How does an antibody grip a surface where oily helical side chains lie next to exposed backbone and charged groups? Covering the nonpolar parts is favorable, but any polar group buried along the way gives up its water and needs a new partner. That is the problem posed by this site on an HNH endonuclease from Streptomycetaceae.

The target sequence is: MKSHSKRREAIARGNNAAARLRRAVRKAVRGTCARCLTDYLPSAVDIDHIIPLSRGGEDVDSNVQVLCKLCHKLKTNEDFNRKPLPF

The starting antibody Fv is: VH: EVQLVESGGGVVQPGRSLRLSCAASGFTLSDYAMHWVRQAPGKGLEWVAVITWFLNEKYYADSVKGRFTISRDNSKSTLYLQMNNLRAEDTAVYYCARGPSSFSFRGDGGGGYFDYWGQGTLVTVSS VL: QSVLTQPPSVSAAPGQKVTISCSGSSSNVGFFDVSWYQQLPGTAPKLLIYDNNKRPSGIPDRFSGSKSGTSATLGITGLQTGDEADYYCGTRDPLLASWVFGGGTKLTVL

All structures and effects described here come from computed interfaces, and none was measured in an experiment. Residues are numbered sequentially along each chain, not by an antibody scheme. Each variant is built on the running best and compared with it, beginning with the starting design.

What happens with heavy-chain Phe54Tyr, in CDR-H2? The variant falls far behind in the prediction. The phenylalanine lies against target Leu21, Ala24, Val25, Ala28 and Gly31, a nonpolar patch formed mostly by a helix. With tyrosine, no reliable binding arrangement emerges. The only addition is a hydroxyl, which probably finds too little room or no hydrogen-bond partner there.

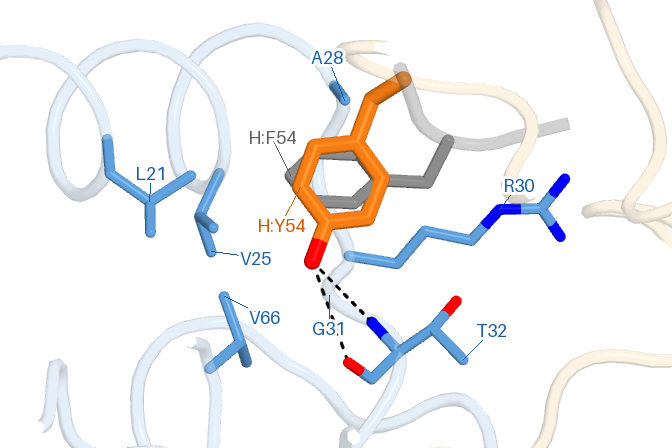
Heavy-chain Phe54Tyr with target Leu21, Val25, Ala28 and Val66, showing the old side chain in gray, the new one in orange and target residues in blue. These views use one predicted model apiece and draw its polar contacts as dashes; only those that persist from model to model count as bonds in the text.

How does light-chain Pro94Gln fare in CDR-L3? It brings a large predicted loss. The proline touches target Cys36, Cys71 and Leu74 while its backbone hydrogen-bonds to target Arg35, whereas the glutamine variant cannot be placed with confidence. A flexible, polar side chain plausibly sacrifices both the compact fit and the loop shape that proline imposes.

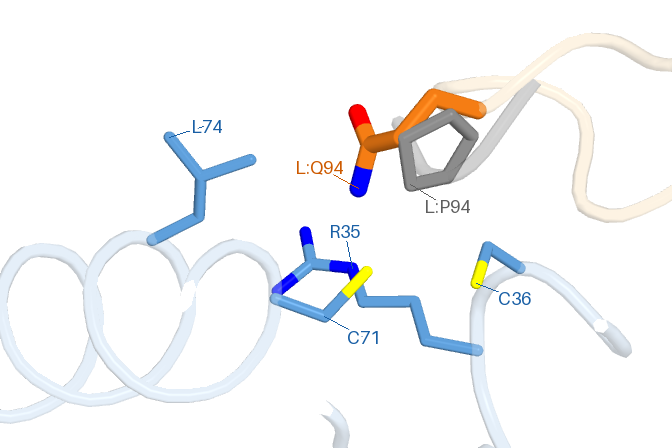
Light-chain Pro94Gln with target Arg35, Cys36, Cys71 and Leu74.

What does light-chain Phe32Tyr do in CDR-L1? The modelled interface deteriorates sharply. The original ring rests on target Cys36, and the variant has no dependable docked structure. The extra hydroxyl may crowd this spot or be buried without a partner.

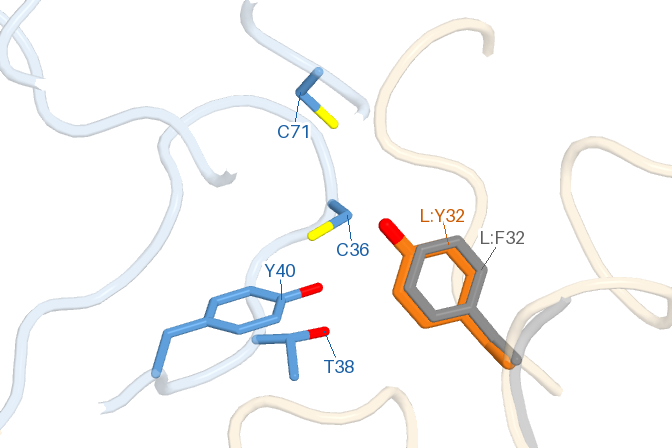
Light-chain Phe32Tyr, laid onto the earlier design's pose, with target Cys36, Thr38, Tyr40 and Cys71.

Where does heavy-chain Gly107Thr, combined with light-chain Arg92Asn + Pro94Leu + Ala97Asn, rank? Far lower. Beforehand, heavy-chain Gly107 skims target Asp39, Tyr40 and Leu41, light-chain Arg92 hydrogen-bonds to target Thr38, and light-chain Ala97 meets target Arg35. The new arrangement is too uncertain to read. Losing the proline is a reasonable suspect, given the glutamine result, but no swap is isolated.

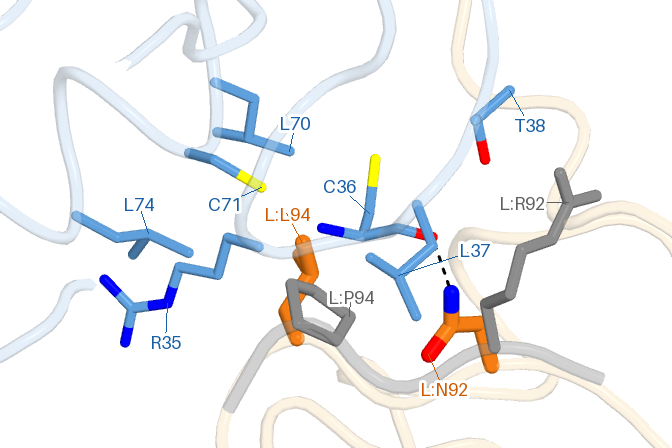
Light-chain Pro94Leu + Arg92Asn with target Arg35, Cys36, Thr38, Cys71 and Leu74.

What comes of heavy-chain Asp108Ser with light-chain Ser26Gly + Phe32Leu + Arg92Ala? The prediction is essentially unchanged, so the running best stays. Light-chain Leu32 still covers target Cys36, suggesting that an aromatic ring is not essential there. Light-chain Ala92 also reaches that cysteine, giving up the arginine's hydrogen bond to target Thr38, which now bonds to the backbone of heavy-chain Gly111.

Elsewhere, heavy-chain position 108 loses its faint contact with target Tyr40, and light-chain positions 26 and 94 let go of target Phe87 and Leu74, respectively. Light-chain Phe31 picks up target Cys68. These changes may offset one another.

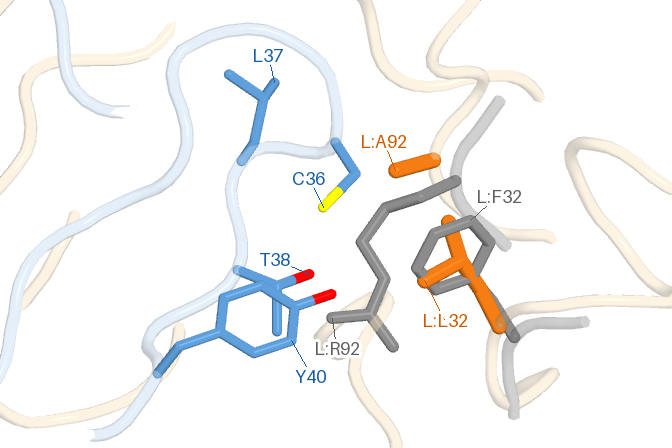
Light-chain Phe32Leu + Arg92Ala with target Cys36, Leu37, Thr38 and Tyr40.

How does heavy-chain Pro100Gly with light-chain Arg92Val + Ala97Val + Ser98Ala compare? It comes out ahead in the prediction, and all four swaps enter the running best. In the light chain, Val92 sits against target Cys36 instead of hydrogen-bonding to target Thr38, Val97 keeps the contact with target Arg35, and Phe32 gains one with target Leu70. Light-chain position 98 remains peripheral, and heavy-chain position 100 loses a marginal contact with target Asp39. Compact nonpolar side chains may suit this target loop, though the credit belongs to the group.

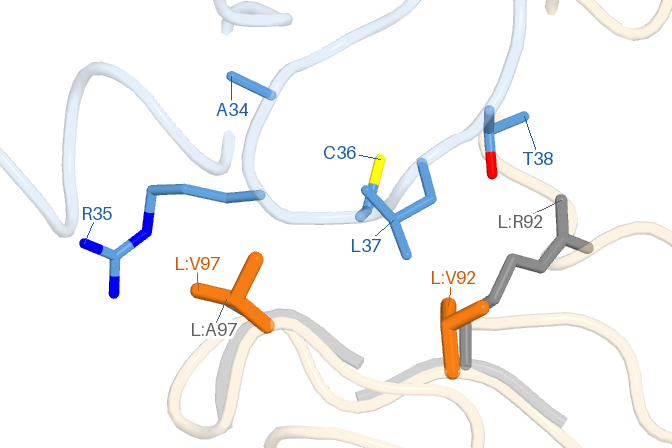
Light-chain Arg92Val + Ala97Val with target Ala34, Arg35, Cys36, Leu37 and Thr38.

What is the effect of light-chain Val97Ser, in CDR-L3? The variant is predicted to bind more weakly. Both side chains contact target Arg35, so the difference may lie in the quality of the fit. Arginine has a hydrocarbon stem beneath its charged tip, which valine probably covers better than a small, polar serine.

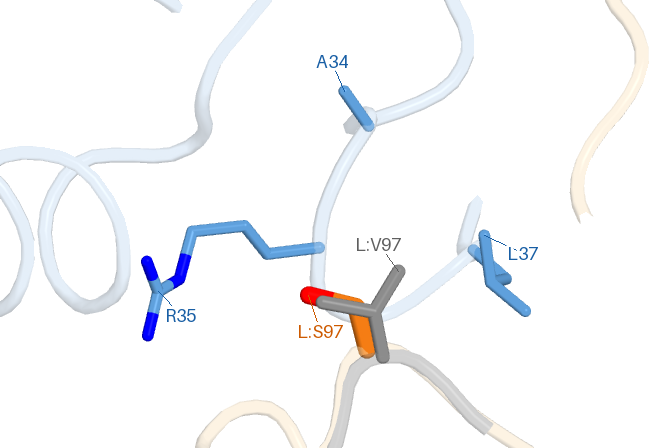
Light-chain Val97Ser with target Ala34, Arg35 and Leu37.

What follows from heavy-chain Trp53Phe + Ser102Tyr with light-chain Gly30Ala + Val97Ala? The result is a steep predicted loss. In CDR-H2, the tryptophan spans target Ala28 and Arg30, while the smaller phenylalanine retains only Arg30. Light-chain Ala97 merely grazes the target around Arg35. Heavy-chain position 102 and light-chain position 30 make no lasting contact before or after. Reduced coverage could explain the decline, but so could altered loop shapes.

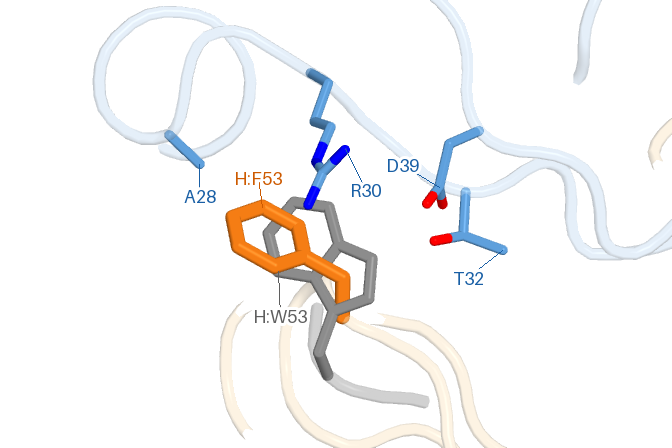
Heavy-chain Trp53Phe with target Ala28, Arg30, Thr32 and Asp39.

What about heavy-chain Arg106Lys, in CDR-H3? It ranks about level and is not carried forward. The arginine only brushes target Tyr40, and lysine has no persistent partner. Exchanging one positive side chain for another seems to matter little at this edge.

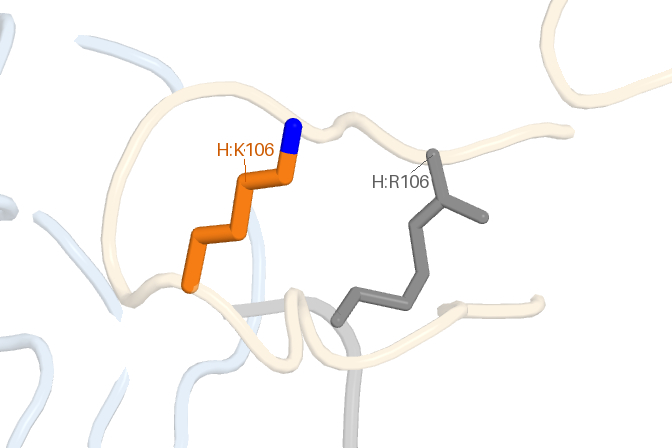
Heavy-chain Arg106Lys, with the old binder laid onto the new pose and no target residue near enough to draw.

How does the neighboring heavy-chain Phe105Arg turn out? The modelled interface improves, and this becomes the running best. The phenylalanine leans on target Leu41, whereas arginine only lightly meets target Leu41, Ser43 and Ala44. The backbone hydrogen bond from light-chain Pro94 to target Arg35 also disappears. These contacts do not explain the gain, although a water-friendly side chain may suit a partly exposed position.

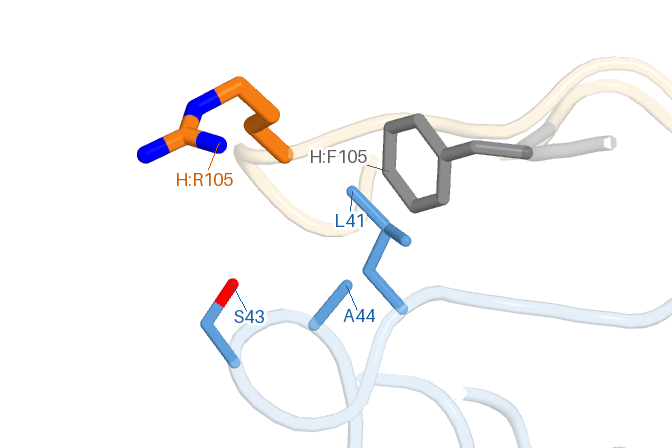
Heavy-chain Phe105Arg, with the old binder laid onto the new pose, beside target Leu41, Ser43 and Ala44.

Where does heavy-chain Ser101His + Phe103Tyr with light-chain Phe31Ile + Pro94Met land? It lands far behind in the prediction. Both new heavy-chain residues hydrogen-bond to target Arg30, but position 103 gives up target Asp39, Tyr40 and Leu41. Light-chain Ile31 retains target Leu70, and light-chain Met94 keeps target Cys71 and Leu74 while losing Arg35. Added hydrogen bonds do not guarantee a predicted gain. Proline's removal is again a suspect, though the cause is unresolved.

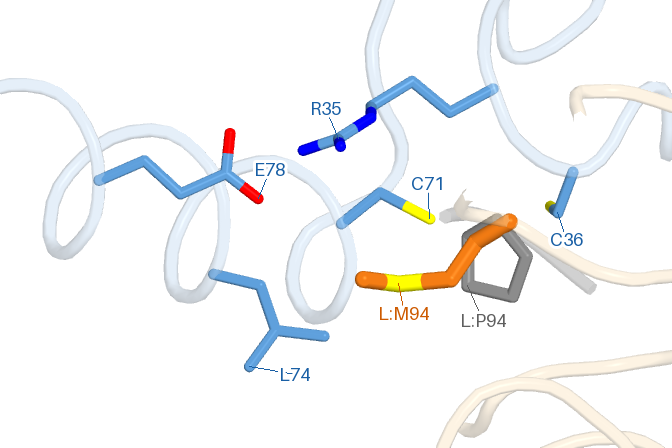
Light-chain Pro94Met with target Arg35, Cys36, Cys71, Leu74 and Glu78.

What results from heavy-chain Phe103Gly + Ser104Asp with light-chain Asp93Gly + Pro94Tyr? The variant ranks much lower and has no trustworthy bound structure. The swaps remove the heavy-chain ring that touched target Arg30, Asp39, Tyr40 and Leu41, and the light-chain proline that met target Arg35, Cys71 and Leu74. The other two residues had only glancing contacts. New glycines could loosen both loops and tyrosine could be too bulky, but these effects cannot be separated.

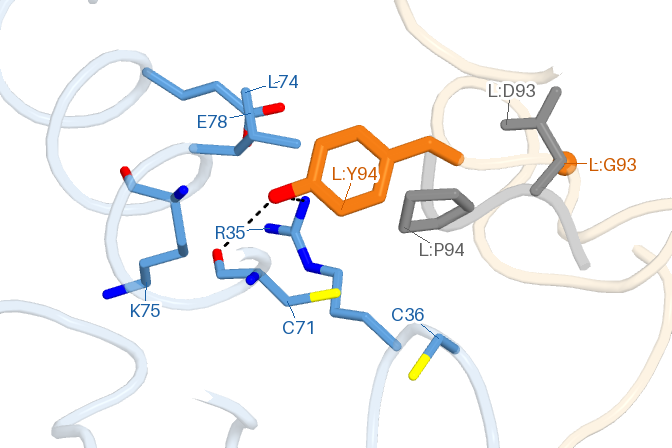
Light-chain Pro94Tyr + Asp93Gly with target Arg35, Cys36, Cys71 and Leu74.

What does heavy-chain Phe54Ser do to the design? It is predicted to bind far more weakly. The ring's broad contact, from target Leu21 to Gly31, dwindles to a light touch on target Ala28. Read alongside the tyrosine result, this suggests that the patch needs a side chain both large and nonpolar.

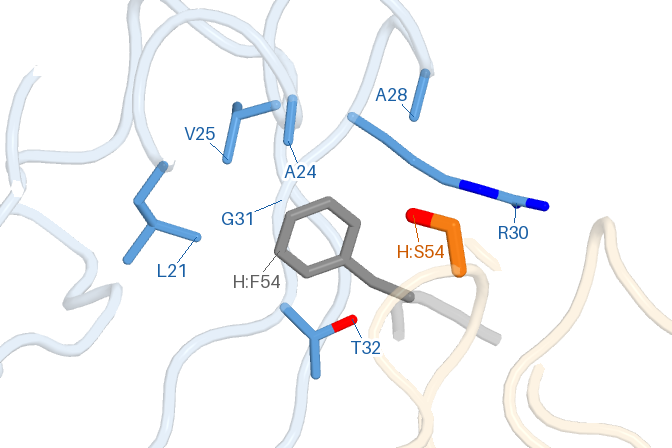
Heavy-chain Phe54Ser with target Leu21, Ala24, Val25, Ala28 and Gly31.

How does heavy-chain Gly110Ser perform in CDR-H3? The prediction holds about steady, and the swap is not kept. Glycine skirts target Tyr40, and serine adds only a faint contact with target Thr38. Light-chain Pro94 regains its backbone hydrogen bond to target Arg35 with no clear benefit. There appears to be room for a small side chain, but little for it to do.

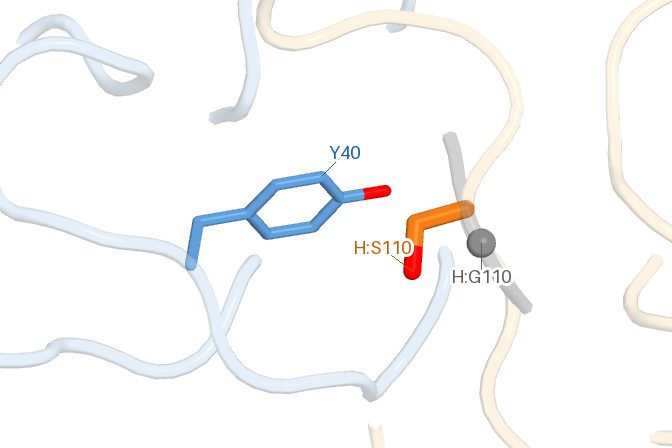
Heavy-chain Gly110Ser with target Tyr40.

What happens with heavy-chain Phe103Arg, in the same loop? This is a predicted gain, and the swap joins the running best. The phenylalanine's contacts with target Arg30, Asp39, Tyr40 and Leu41 shrink to a slight brush with Arg30. However, the backbones of heavy-chain Ser101 and Ser102 now hydrogen-bond to that target arginine, and heavy-chain Phe54 reaches target Val66. The benefit is probably indirect, with the loop settling differently once arginine replaces the ring.

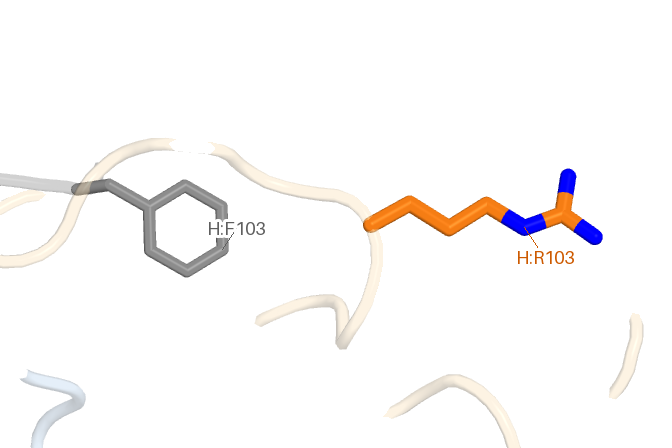
Heavy-chain Phe103Arg, with the old binder laid onto the new pose and no target residue close enough to show.

What is the outcome of light-chain Ser26Val, in CDR-L1? The two designs rank about equally, and serine stays. Either residue contacts Phe87 at the target's C-terminus. A chain end is often mobile, which may be why extra nonpolar surface earns nothing evident here.

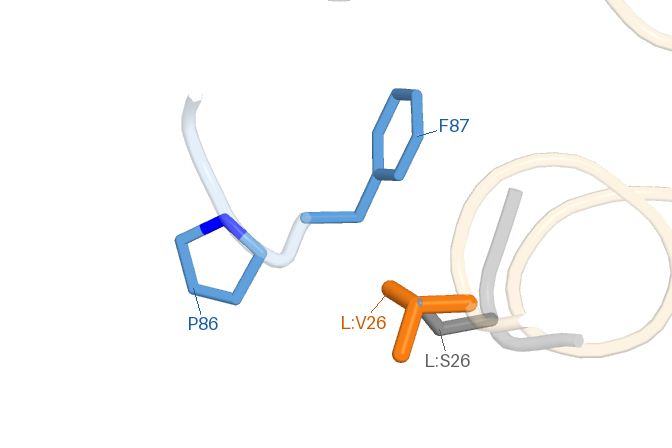
Light-chain Ser26Val with target Pro86 and Phe87.

How does heavy-chain Phe54Met + Gly107Ala with light-chain Phe31Ser + Val97Ile fare? The modelled interface deteriorates greatly. Methionine reaches only target Ala28 and Arg30, leaving most of the nonpolar patch uncovered. Heavy-chain Ala107 lacks the glycine's backbone hydrogen bond with target Leu41. Light-chain Ser31 scarcely reaches target Leu70, though light-chain Ile97 still meets target Arg35.

The losses spread further: heavy-chain Ser101 no longer bonds to target Arg30, and light-chain Val92 and Leu95 part from target Thr38 and Leu74, respectively. No single swap can be blamed, but the retreat from the patch echoes Phe54Ser.

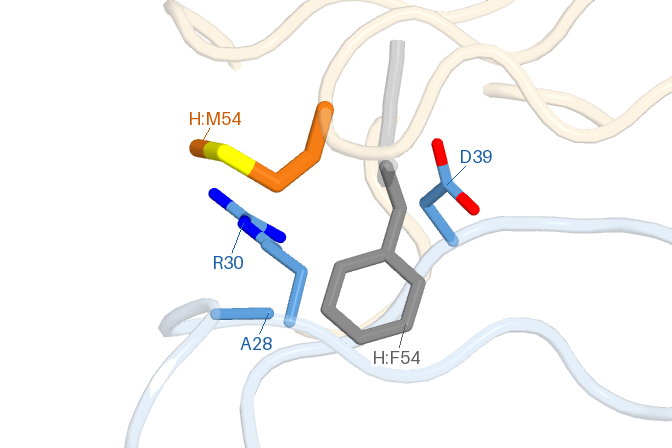
Heavy-chain Phe54Met, with the old binder laid onto the new pose, beside target Ala28, Arg30 and Asp39.

The best design overall carries heavy-chain Pro100Gly + Phe103Arg + Phe105Arg and light-chain Arg92Val + Ala97Val + Ser98Ala. It ranks far higher than the start, and its interface is predicted with confidence.

Its sequence is: VH: EVQLVESGGGVVQPGRSLRLSCAASGFTLSDYAMHWVRQAPGKGLEWVAVITWFLNEKYYADSVKGRFTISRDNSKSTLYLQMNNLRAEDTAVYYCARGGSSRSRRGDGGGGYFDYWGQGTLVTVSS VL: QSVLTQPPSVSAAPGQKVTISCSGSSSNVGFFDVSWYQQLPGTAPKLLIYDNNKRPSGIPDRFSGSKSGTSATLGITGLQTGDEADYYCGTVDPLLVAWVFGGGTKLTVL

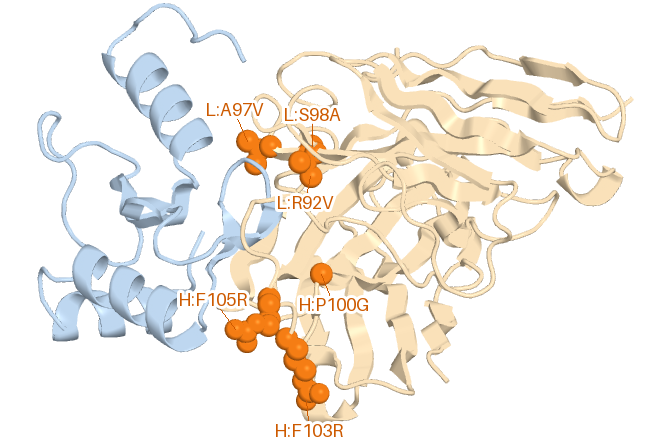
The final complex, with the target in pale blue, the binder in pale orange and side chains that differ from the start as orange spheres.

For this target, the predictions favor two nonpolar anchors. Heavy-chain Phe54 covers the patch around target Leu21, Val25, Ala28 and Val66, with heavy-chain Trp53 beside it on target Arg30 and Asp39. Light-chain Pro94 fits against target Arg35, Cys36, Cys71 and Leu74. Every variant that replaces Phe54 or Pro94 ranks far lower.

Around the second anchor, the favored light-chain residues are also nonpolar: Val92 on target Cys36 and Thr38, Val97 on target Arg35, Phe31 on target Leu70, and phenylalanine or perhaps leucine at position 32 on target Cys36.

In CDR-H3, the favored contacts run through the backbone, with hydrogen bonds to target Arg30 and, from heavy-chain Gly107 and Gly109, to target Thr38, Asp39 and Leu41. Arginine is preferred to phenylalanine at heavy-chain positions 103 and 105, despite making less direct contact. The swaps tried at heavy-chain positions 106 and 110 and light-chain position 26 make little difference. The predictions argue against disturbing either anchor, and against placing a hydroxyl at heavy-chain position 54 or light-chain positions 32 and 97.